# Designing a minibinder for a Kangiella amidohydrolase

The target is a nicotinamide-nucleotide amidohydrolase family protein from Kangiella.

Target sequence: MVVTAESCTGGMISAACTNLAGSSQWFDRAFITYSNNAKHEMLGVPMELIEAAGAVSMDVVKSMAKGAYNRAGKGKRIAIAVSGIAGPDGGSEDKPVGTVWFGYAHALGAGAHKLVFAGNRVQVRQQTVEKALELIDSLIEDFA

Starting binder sequence: SSEEQEKIDDMKDQIYKIMLEVLYERNNEQGSGEIKELIKETEERYRRHRRRRRRRLLEALEQ

Modelled complex:
């Protein structure tokens, strides 16, 4: 089963996953944790971690994925998390607009990777959905 | 197991269809060389998946 934890995409990944009839056979649930308080309250992401690393970071997105995994029942499952800066504001030198961290968690562990997308807010969010689907595809044979 | 593999194959079929839908929609809104290349790559991956699935079915029938 697939579980998502979304911040910058606001539910767009889960909407894409459920676009076809029969998706309930493989898609379980989504956590929409747009605010830092939601990340902490819904997924157990430590506020200290968010304060130290920022919401858009390797450590926070990995914590989001682990939190979603641990809250998605006991069956064979994967969790995918995204946290990023869709813009037009909010970027910095170290985290420019278009920066998105992708996290995952499954039975054998967790990981994360970063991409920096070109384009406006709509385009960054759309590309995030595309890459999240690629990540799901890469993991489902072994872990879902 | 053969049953587990069939479930995985069904999941990948749906995921590839969804991936292509998302890319086709973005291409219609803002077509570019990069989007068109992503579509070609994803279509190739989907064709490869379908060929592997067909091959597994044929091998099972030969037993």
């Amino acid at each position: 089963m697939v579980v998502t934890a979304e911040s910058c995409t606001g539910g767009m990944i889960s909407a894409a996953c459920t676009n076809l009839a029969g998706s309930s056979q493989w898609f379980d649930r989504a956590f929409i944790t747009y605010s830092n308080n939601a990340k902490h309250e819904m997924l157990g992401v430590p506020m200290e971690l968010i304060e130290a690393a920022g919401a858009v970071s390797m450590d926070v997105v990995k914590s989001m994925a682990k939190g979603a995994y641990n809250r998605a029942g006991k069956g064979k499952r994967i969790a995918i998390a995204v946290s990023g800066i869709a813009g037009p504001d909010g970027g910095s030198e170290d985290k420019p607009v278009g920066t998105v961290w992708f996290g995952y968690a499954h039975a054998l562990g967790a990981g994360a990777h970063k991409l920096v997308f070109a384009g406006n807010r709509v385009q960054v969010r759309q590309q995030t959905v595309e890459k999240a689907l690629e990540l799901i595809d890469s993991l489902i044979e072994d872990f879902a | 197991s053969s049953e587990e593999q069939e479930k995985i194959d069904d999941m990948k079929d749906q995921i590839y269809k969804i991936m292509l839908e998302v890319l086709y929609e973005r291409n219609n809104e803002q077509g570019s060389g990069e989007i068109k290349e992503l579509i070609k790559e994803t279509e190739e991956r989907y064709r490869r998946h379908r060929r592997r699935r067909r091959r597994r079915l044929l091998e099972a029938l030969e037993q």

All structures here are predicted, and every binding outcome is computed from them rather than measured.

1. What does the swap R45Y do to the starting design, our first reference? The variant is predicted to bind more weakly. Arg45, on the binder's second helix, forms a salt bridge with target Asp137, whereas tyrosine finds no lasting contact. Losing that charge pair is the likely cost, and the reference stays unchanged.

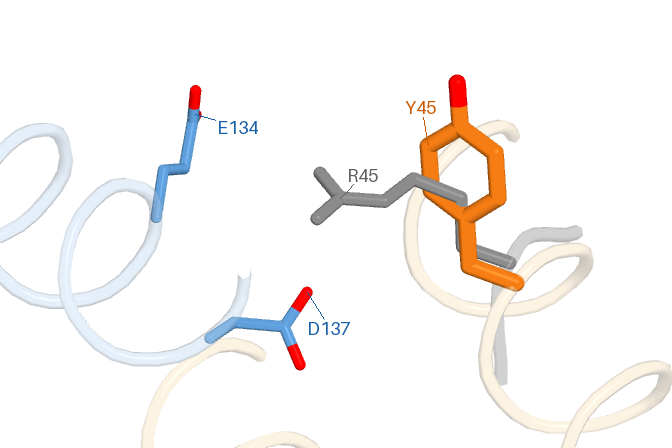
R45Y is shown near target Glu134 and Asp137, with the old side chain gray, the new one orange and target residues blue. Here and below, any dashes link polar atoms that lie close in one sampled model; the text goes by what most predictions agree on, which may be fewer bonds.

2. How does Q14A+I18E, on the binder's first helix, fare? It is expected to be a much weaker binder. Ala14 still touches target Trp26 but loses glutamine's hydrogen bonds to that residue and the Ala21 backbone. Glu18 hydrogen-bonds to target Asn19 while giving up isoleucine's packing against Cys17, Leu20, Trp26 and Leu133. A charge probably suits this hydrophobic patch poorly, though either swap could be responsible.

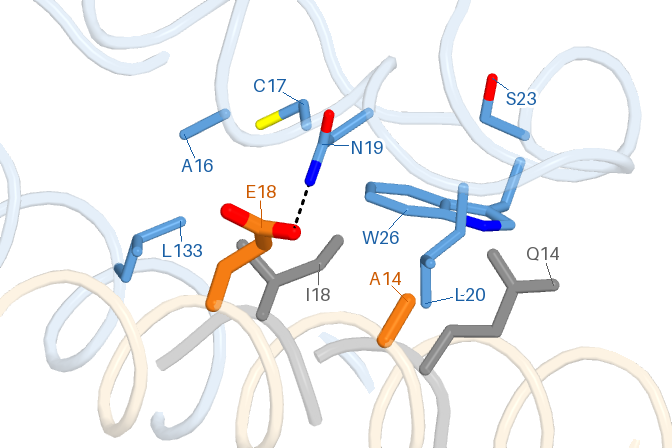
Q14A+I18E is shown with target Ala16, Cys17, Asn19, Leu20, Trp26 and Leu133.

3. What happens with E21Q+R26T? The prediction is weaker binding. Gln21 preserves the hydrogen bond to target Asn19. Binder Arg26 packs against target Gln126 and Glu130 and forms a salt bridge with the latter, while Thr26 only grazes Gln126. Threonine's poor fit in helices may contribute, but the swaps are not tested separately.

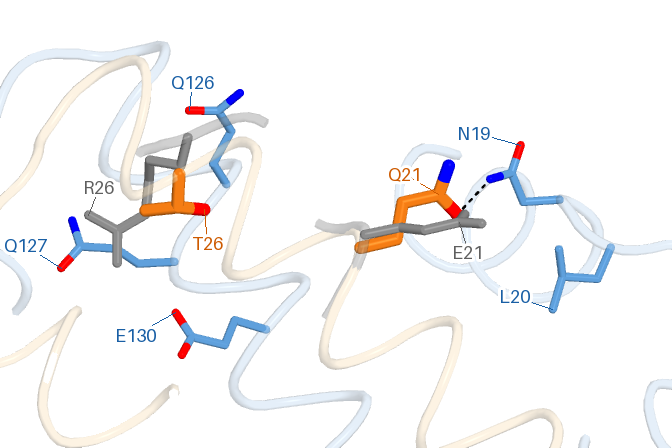
E21Q+R26T appears beside target Asn19, Gln126 and Glu130.

4. Does Q30N, in a binder loop, make a difference? Predicted binding is about the same, so the reference stands. Gln30 hydrogen-bonds to and rests against target Gln123, which the shorter asparagine hardly reaches. That bond seems to contribute little.

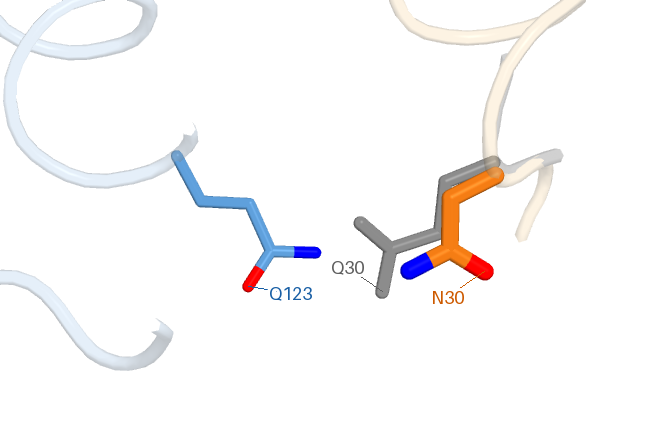
Q30N is shown beside target Gln123.

5. What comes of M19Y+Q30L? This variant is predicted to bind far more weakly. Tyr19 keeps methionine's contacts with target Leu133 and Glu134, adding packing against Glu130 and a hydrogen bond to Glu134. However, Leu30 cannot hydrogen-bond to target Gln123, and binder Tyr16 loses its bond to target Asp137. The rigid ring may disturb the neighboring fit.

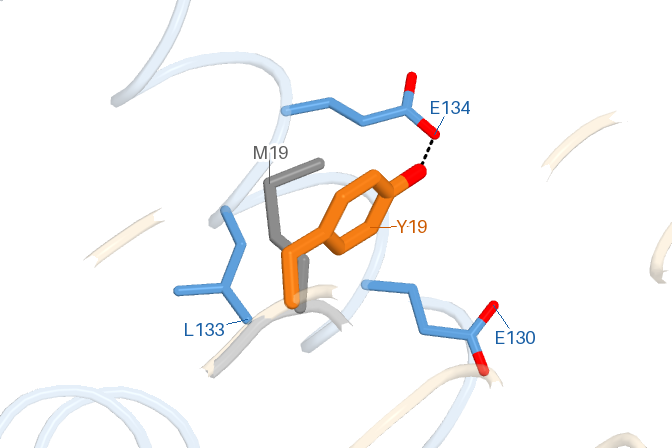
M19Y appears with target Glu130, Leu133 and Glu134.

6. How does Y16Q+R26A compare? It is expected to bind about as well as the reference and is not kept. Gln16 reproduces tyrosine's hydrogen bond and packing with target Asp137. Ala26 loses the salt bridge to target Glu130, which binder Met19 now touches. That bridge appears dispensable, at least in this combination.

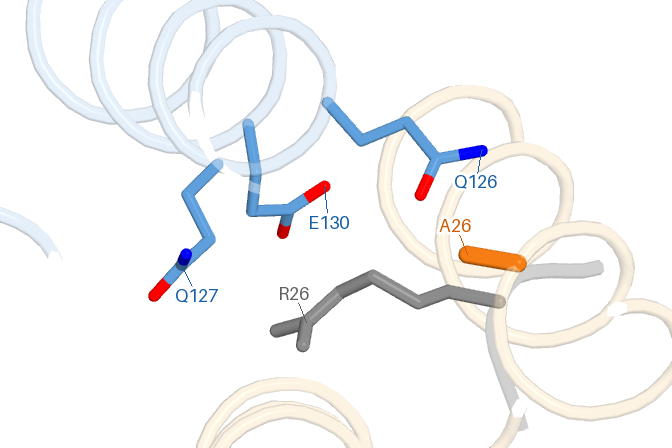
R26A is shown near target Gln126, Gln127 and Glu130.

7. What about R26M? It is predicted to bind more tightly and becomes the reference. Met26 gives up the salt bridge to target Glu130 but lies against Gln126 and Gln127, while binder Val22 gains contact with target Val129. A flexible, nonpolar chain may settle against this target helix better than arginine does.

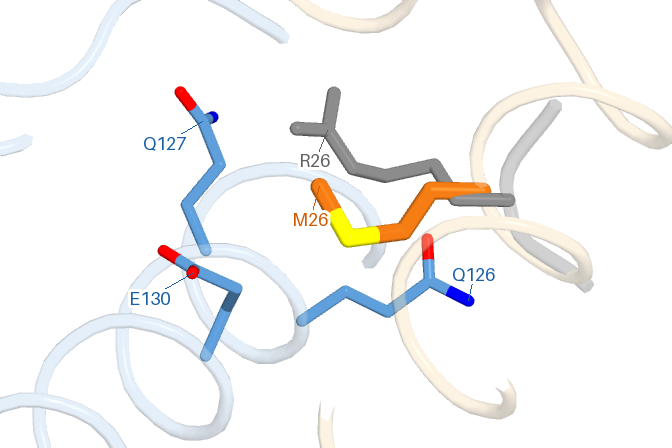
R26M is shown near target Gln126, Gln127 and Glu130.

8. What does I15L+R45P do to this reference? The variant is expected to be a much weaker binder, and it cannot be placed reliably on the target. In the reference, binder Ile15 packs against target Trp26 and Ile140, while binder Arg45 only brushes target Glu134. Proline may disrupt the second helix and leucine may fit differently, but there are no dependable new contacts to check.

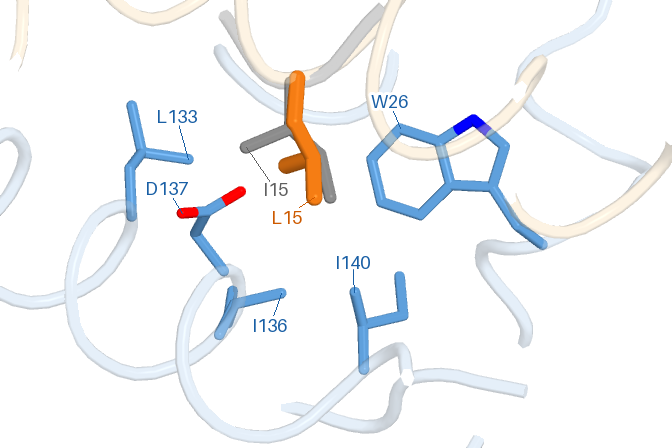
I15L appears among target Trp26, Leu133, Ile136, Asp137 and Ile140.

9. How does M19Y+L23R turn out? Much weaker binding is predicted, with no trustworthy bound arrangement. Beforehand, binder Met19 lies against target Leu133, Glu134 and Asp137, and binder Leu23 against target Glu130. Both replacements are larger, so crowding is a possible cause.

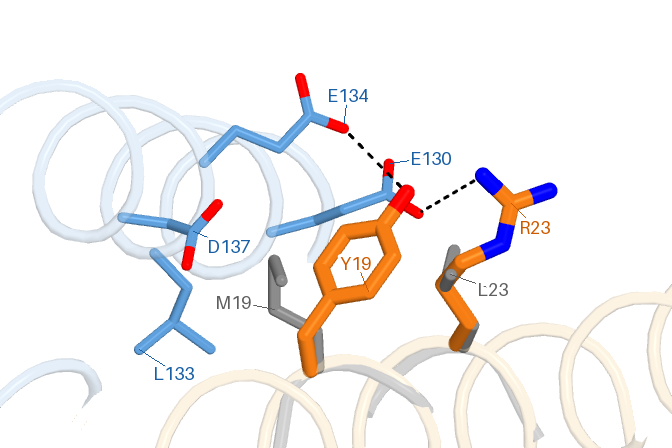
M19Y+L23R is shown with target Glu130, Leu133, Glu134 and Asp137.

10. What follows from I15L+I18N? It is predicted to bind far more weakly, and its position on the target is uncertain. Both original isoleucines touch target Trp26, with binder Ile18 also covering target Ala16, Cys17, Leu20 and Leu133. Polar asparagine probably matches that surface badly, although Leu15 may share the blame.

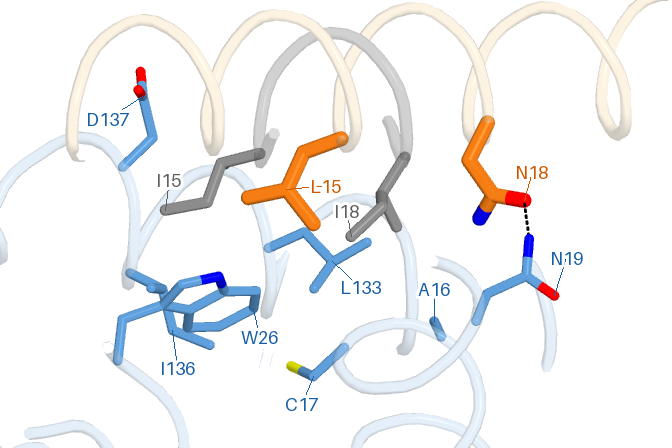
I15L+I18N appears with target Ala16, Cys17, Trp26, Leu133 and Ile136.

11. Does I18V change the picture? Expected binding is essentially unchanged, and the reference keeps Ile18. The smaller valine still meets target Ala16, Leu20 and Leu133 but no longer reaches Cys17 or Trp26. The patch seems to tolerate a little less bulk when the side chain stays hydrophobic.

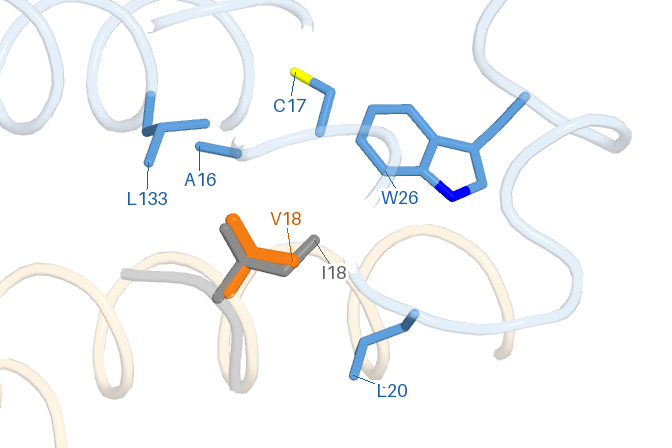
I18V is shown among target Ala16, Cys17, Leu20, Trp26 and Leu133.

12. What is the effect of V22Y+L23R? A much weaker binder is expected. Tyr22 adds target Gln126 to valine's contacts with Val129 and Glu130, and Arg23 gains a salt bridge to target Glu134. Farther along, binder Met26 loses target Gln127, and binder Glu29 loses its hydrogen bond to target Gln126. The added bulk may push that end of the helix out of place.

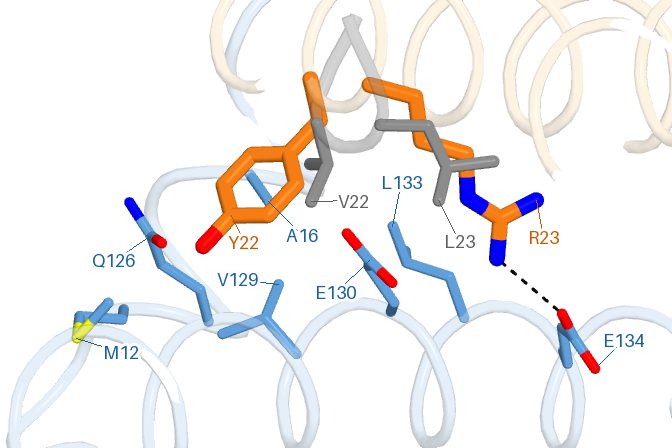
V22Y+L23R appears near target Gln126, Val129, Glu130 and Glu134.

13. Where does E21Q+Q30N land? It is predicted to bind about as tightly as the reference, which stays. Gln21 retains the hydrogen bond to target Asn19, suggesting that no charge is needed there. Asn30 trades a hydrogen bond with target Gln123 for simple packing.

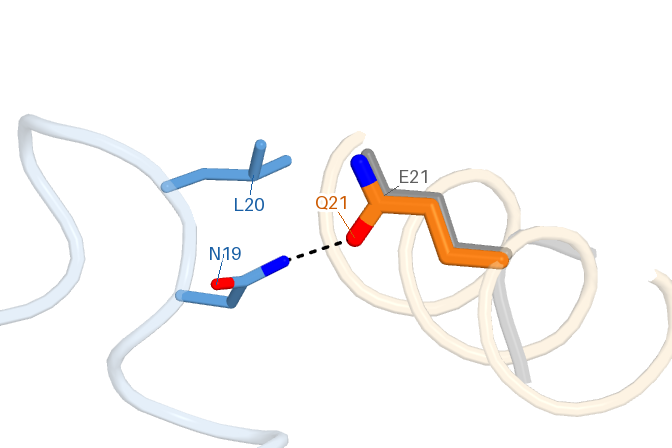
E21Q is shown beside target Asn19 and Leu20.

14. What does V22A do? This variant is predicted to bind much more weakly. Valine sits against target Val129 and Glu130, whereas alanine only skims Glu130. Binder Ile15 also loses target Ile140, and binder Ile18 loses target Leu133. Since a single swap has such wide effects, Val22 probably helps seat the whole helix.

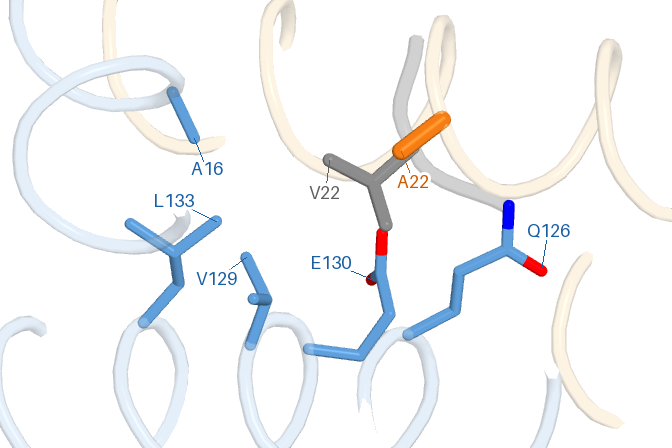
V22A appears with target Ala16, Gln126, Val129, Glu130 and Leu133.

15. How does I8D+Y16N fare? It is expected to be a weaker binder. Asp8 loses isoleucine's contact with target Glu141, and Asn16 loses tyrosine's hydrogen bond to target Asp137, scarcely touching it. Repulsion between acids at the first site and insufficient reach at the second are both plausible.

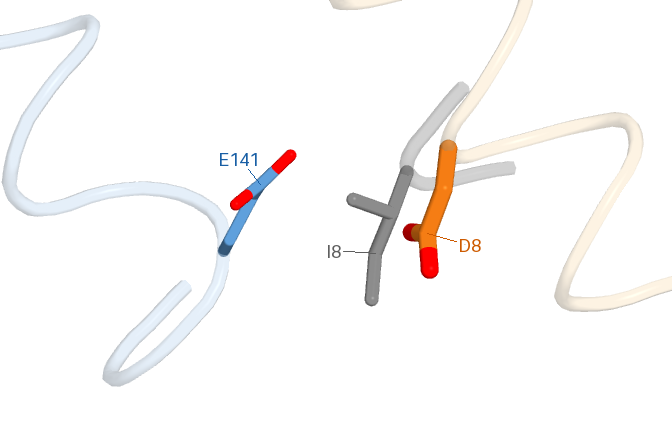
I8D is shown near target Glu141.

16. What happens with Q14F+E25Y? Binding is predicted to be weaker. Phe14 packs against target Leu20, Gly22 and Trp26 but cannot make glutamine's hydrogen bonds to Trp26 and the Ala21 backbone. Tyr25 leans on target Gln126, which glutamate hardly touches, and binder Glu29 loses its bond to that residue. The new packing may not repay the lost hydrogen bonds.

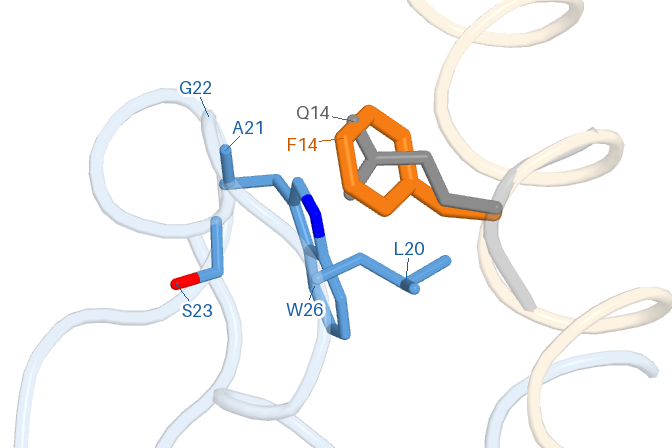
Q14F appears among target Leu20, Ala21, Gly22, Ser23 and Trp26.

17. What about I18V+L23Y? The pair is predicted to bind far more weakly. Val18 makes the same contacts as it does alone. Tyr23 touches target Glu130, as leucine does, but binder Val22 shifts from target Glu130 to Leu133. Because I18V alone is tolerated, the cost probably comes from the tyrosine or the combination.

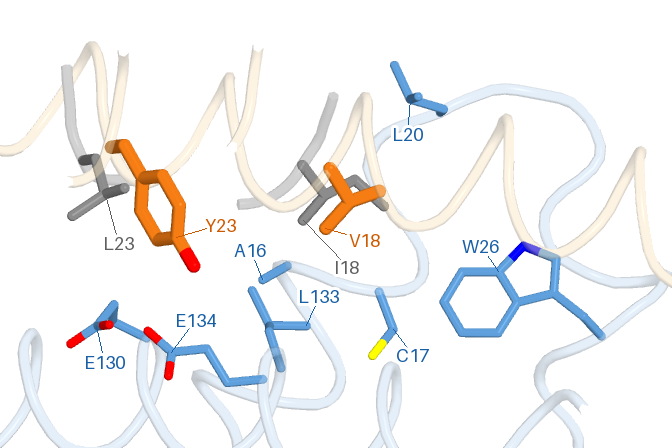
I18V+L23Y is shown with target Ala16, Leu20, Trp26, Glu130 and Leu133.

18. How does I18L+E29Y compare? It is expected to be a stronger binder, and both swaps enter the reference. Leu18 keeps target Ala16, Cys17, Leu20 and Trp26 covered while releasing Leu133. Tyr29 exchanges a hydrogen bond to target Gln126 for one to Asn120 and packs against Val122 and Gln123. Extending the interface may explain the gain, though neither swap is tested alone.

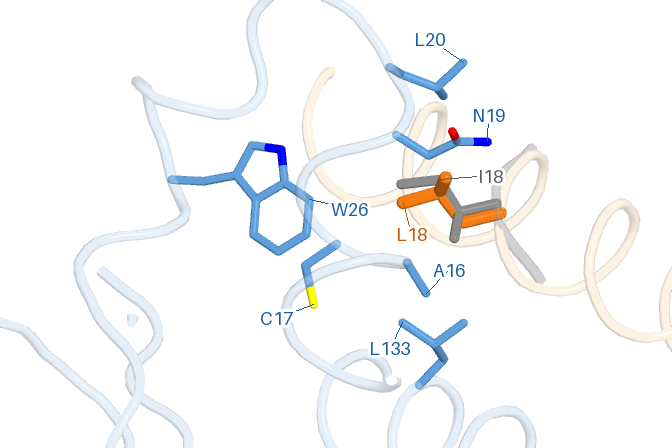
I18L appears among target Ala16, Cys17, Leu20, Trp26 and Leu133.

19. What comes of I8R+Y24K? The variant is predicted to bind more tightly and becomes the reference. Arg8 keeps isoleucine's contact with target Glu141, adds a salt bridge to it and reaches Ile140, despite approaching the like-charged Lys76. Binder position 24 has no stable target contact before or after. The contacts point toward Arg8, but an indirect contribution from Lys24 remains possible.

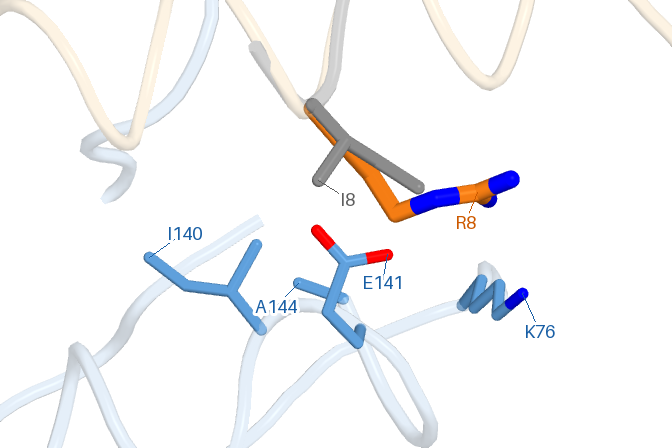
I8R is shown with target Lys76, Ile140, Glu141 and Ala144.

The best design overall carries I8R+I18L+Y24K+R26M+E29Y. It is expected to be a much stronger binder than the starting design, and its interface is modelled with confidence.

Final binder sequence: SSEEQEKRDDMKDQIYKLMLEVLKEMNNYQGSGEIKELIKETEERYRRHRRRRRRRLLEALEQ

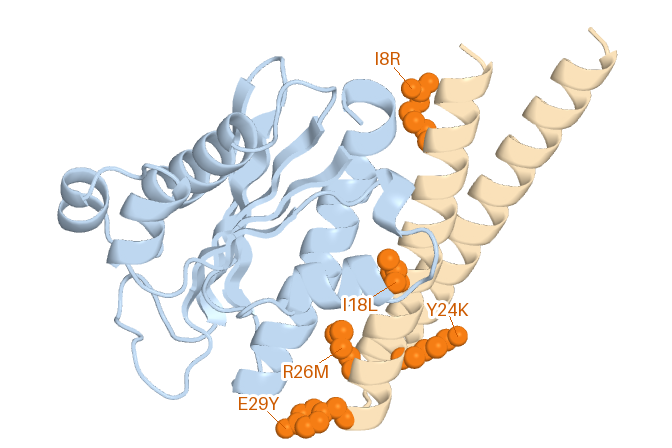
The final complex shows the target in pale blue and the binder in pale orange, with side chains that differ from the start as orange spheres.

For this target, the predictions favor a binder helix with a closely fitting hydrophobic center. Binder Met11, Ile15, Leu18 and Met19 cover the surface around target Trp26, Leu133 and Ile140, while binder Val22 and Leu23 sit by target Glu130. Binder position 18 accepts isoleucine, valine or leucine, and position 22 does best with valine among the residues tried.

Around that center, the favored binder has a hydrogen-bonding glutamine at 14, tyrosine or glutamine at 16, and arginine at 45, the last two positions facing target Asp137. Toward the ends of the helix, the best design uses Arg8 against target Glu141, Met26 against target Gln126 and Gln127, and Tyr29 near target Asn120.

The predictions argue against alanine at binder position 22 and tyrosine at 45. With less certainty, because the swaps come in pairs, they also disfavor polar residues at 18, large replacements at 19, 22 or 23, aspartate at 8, leucine at 15 and proline at 45.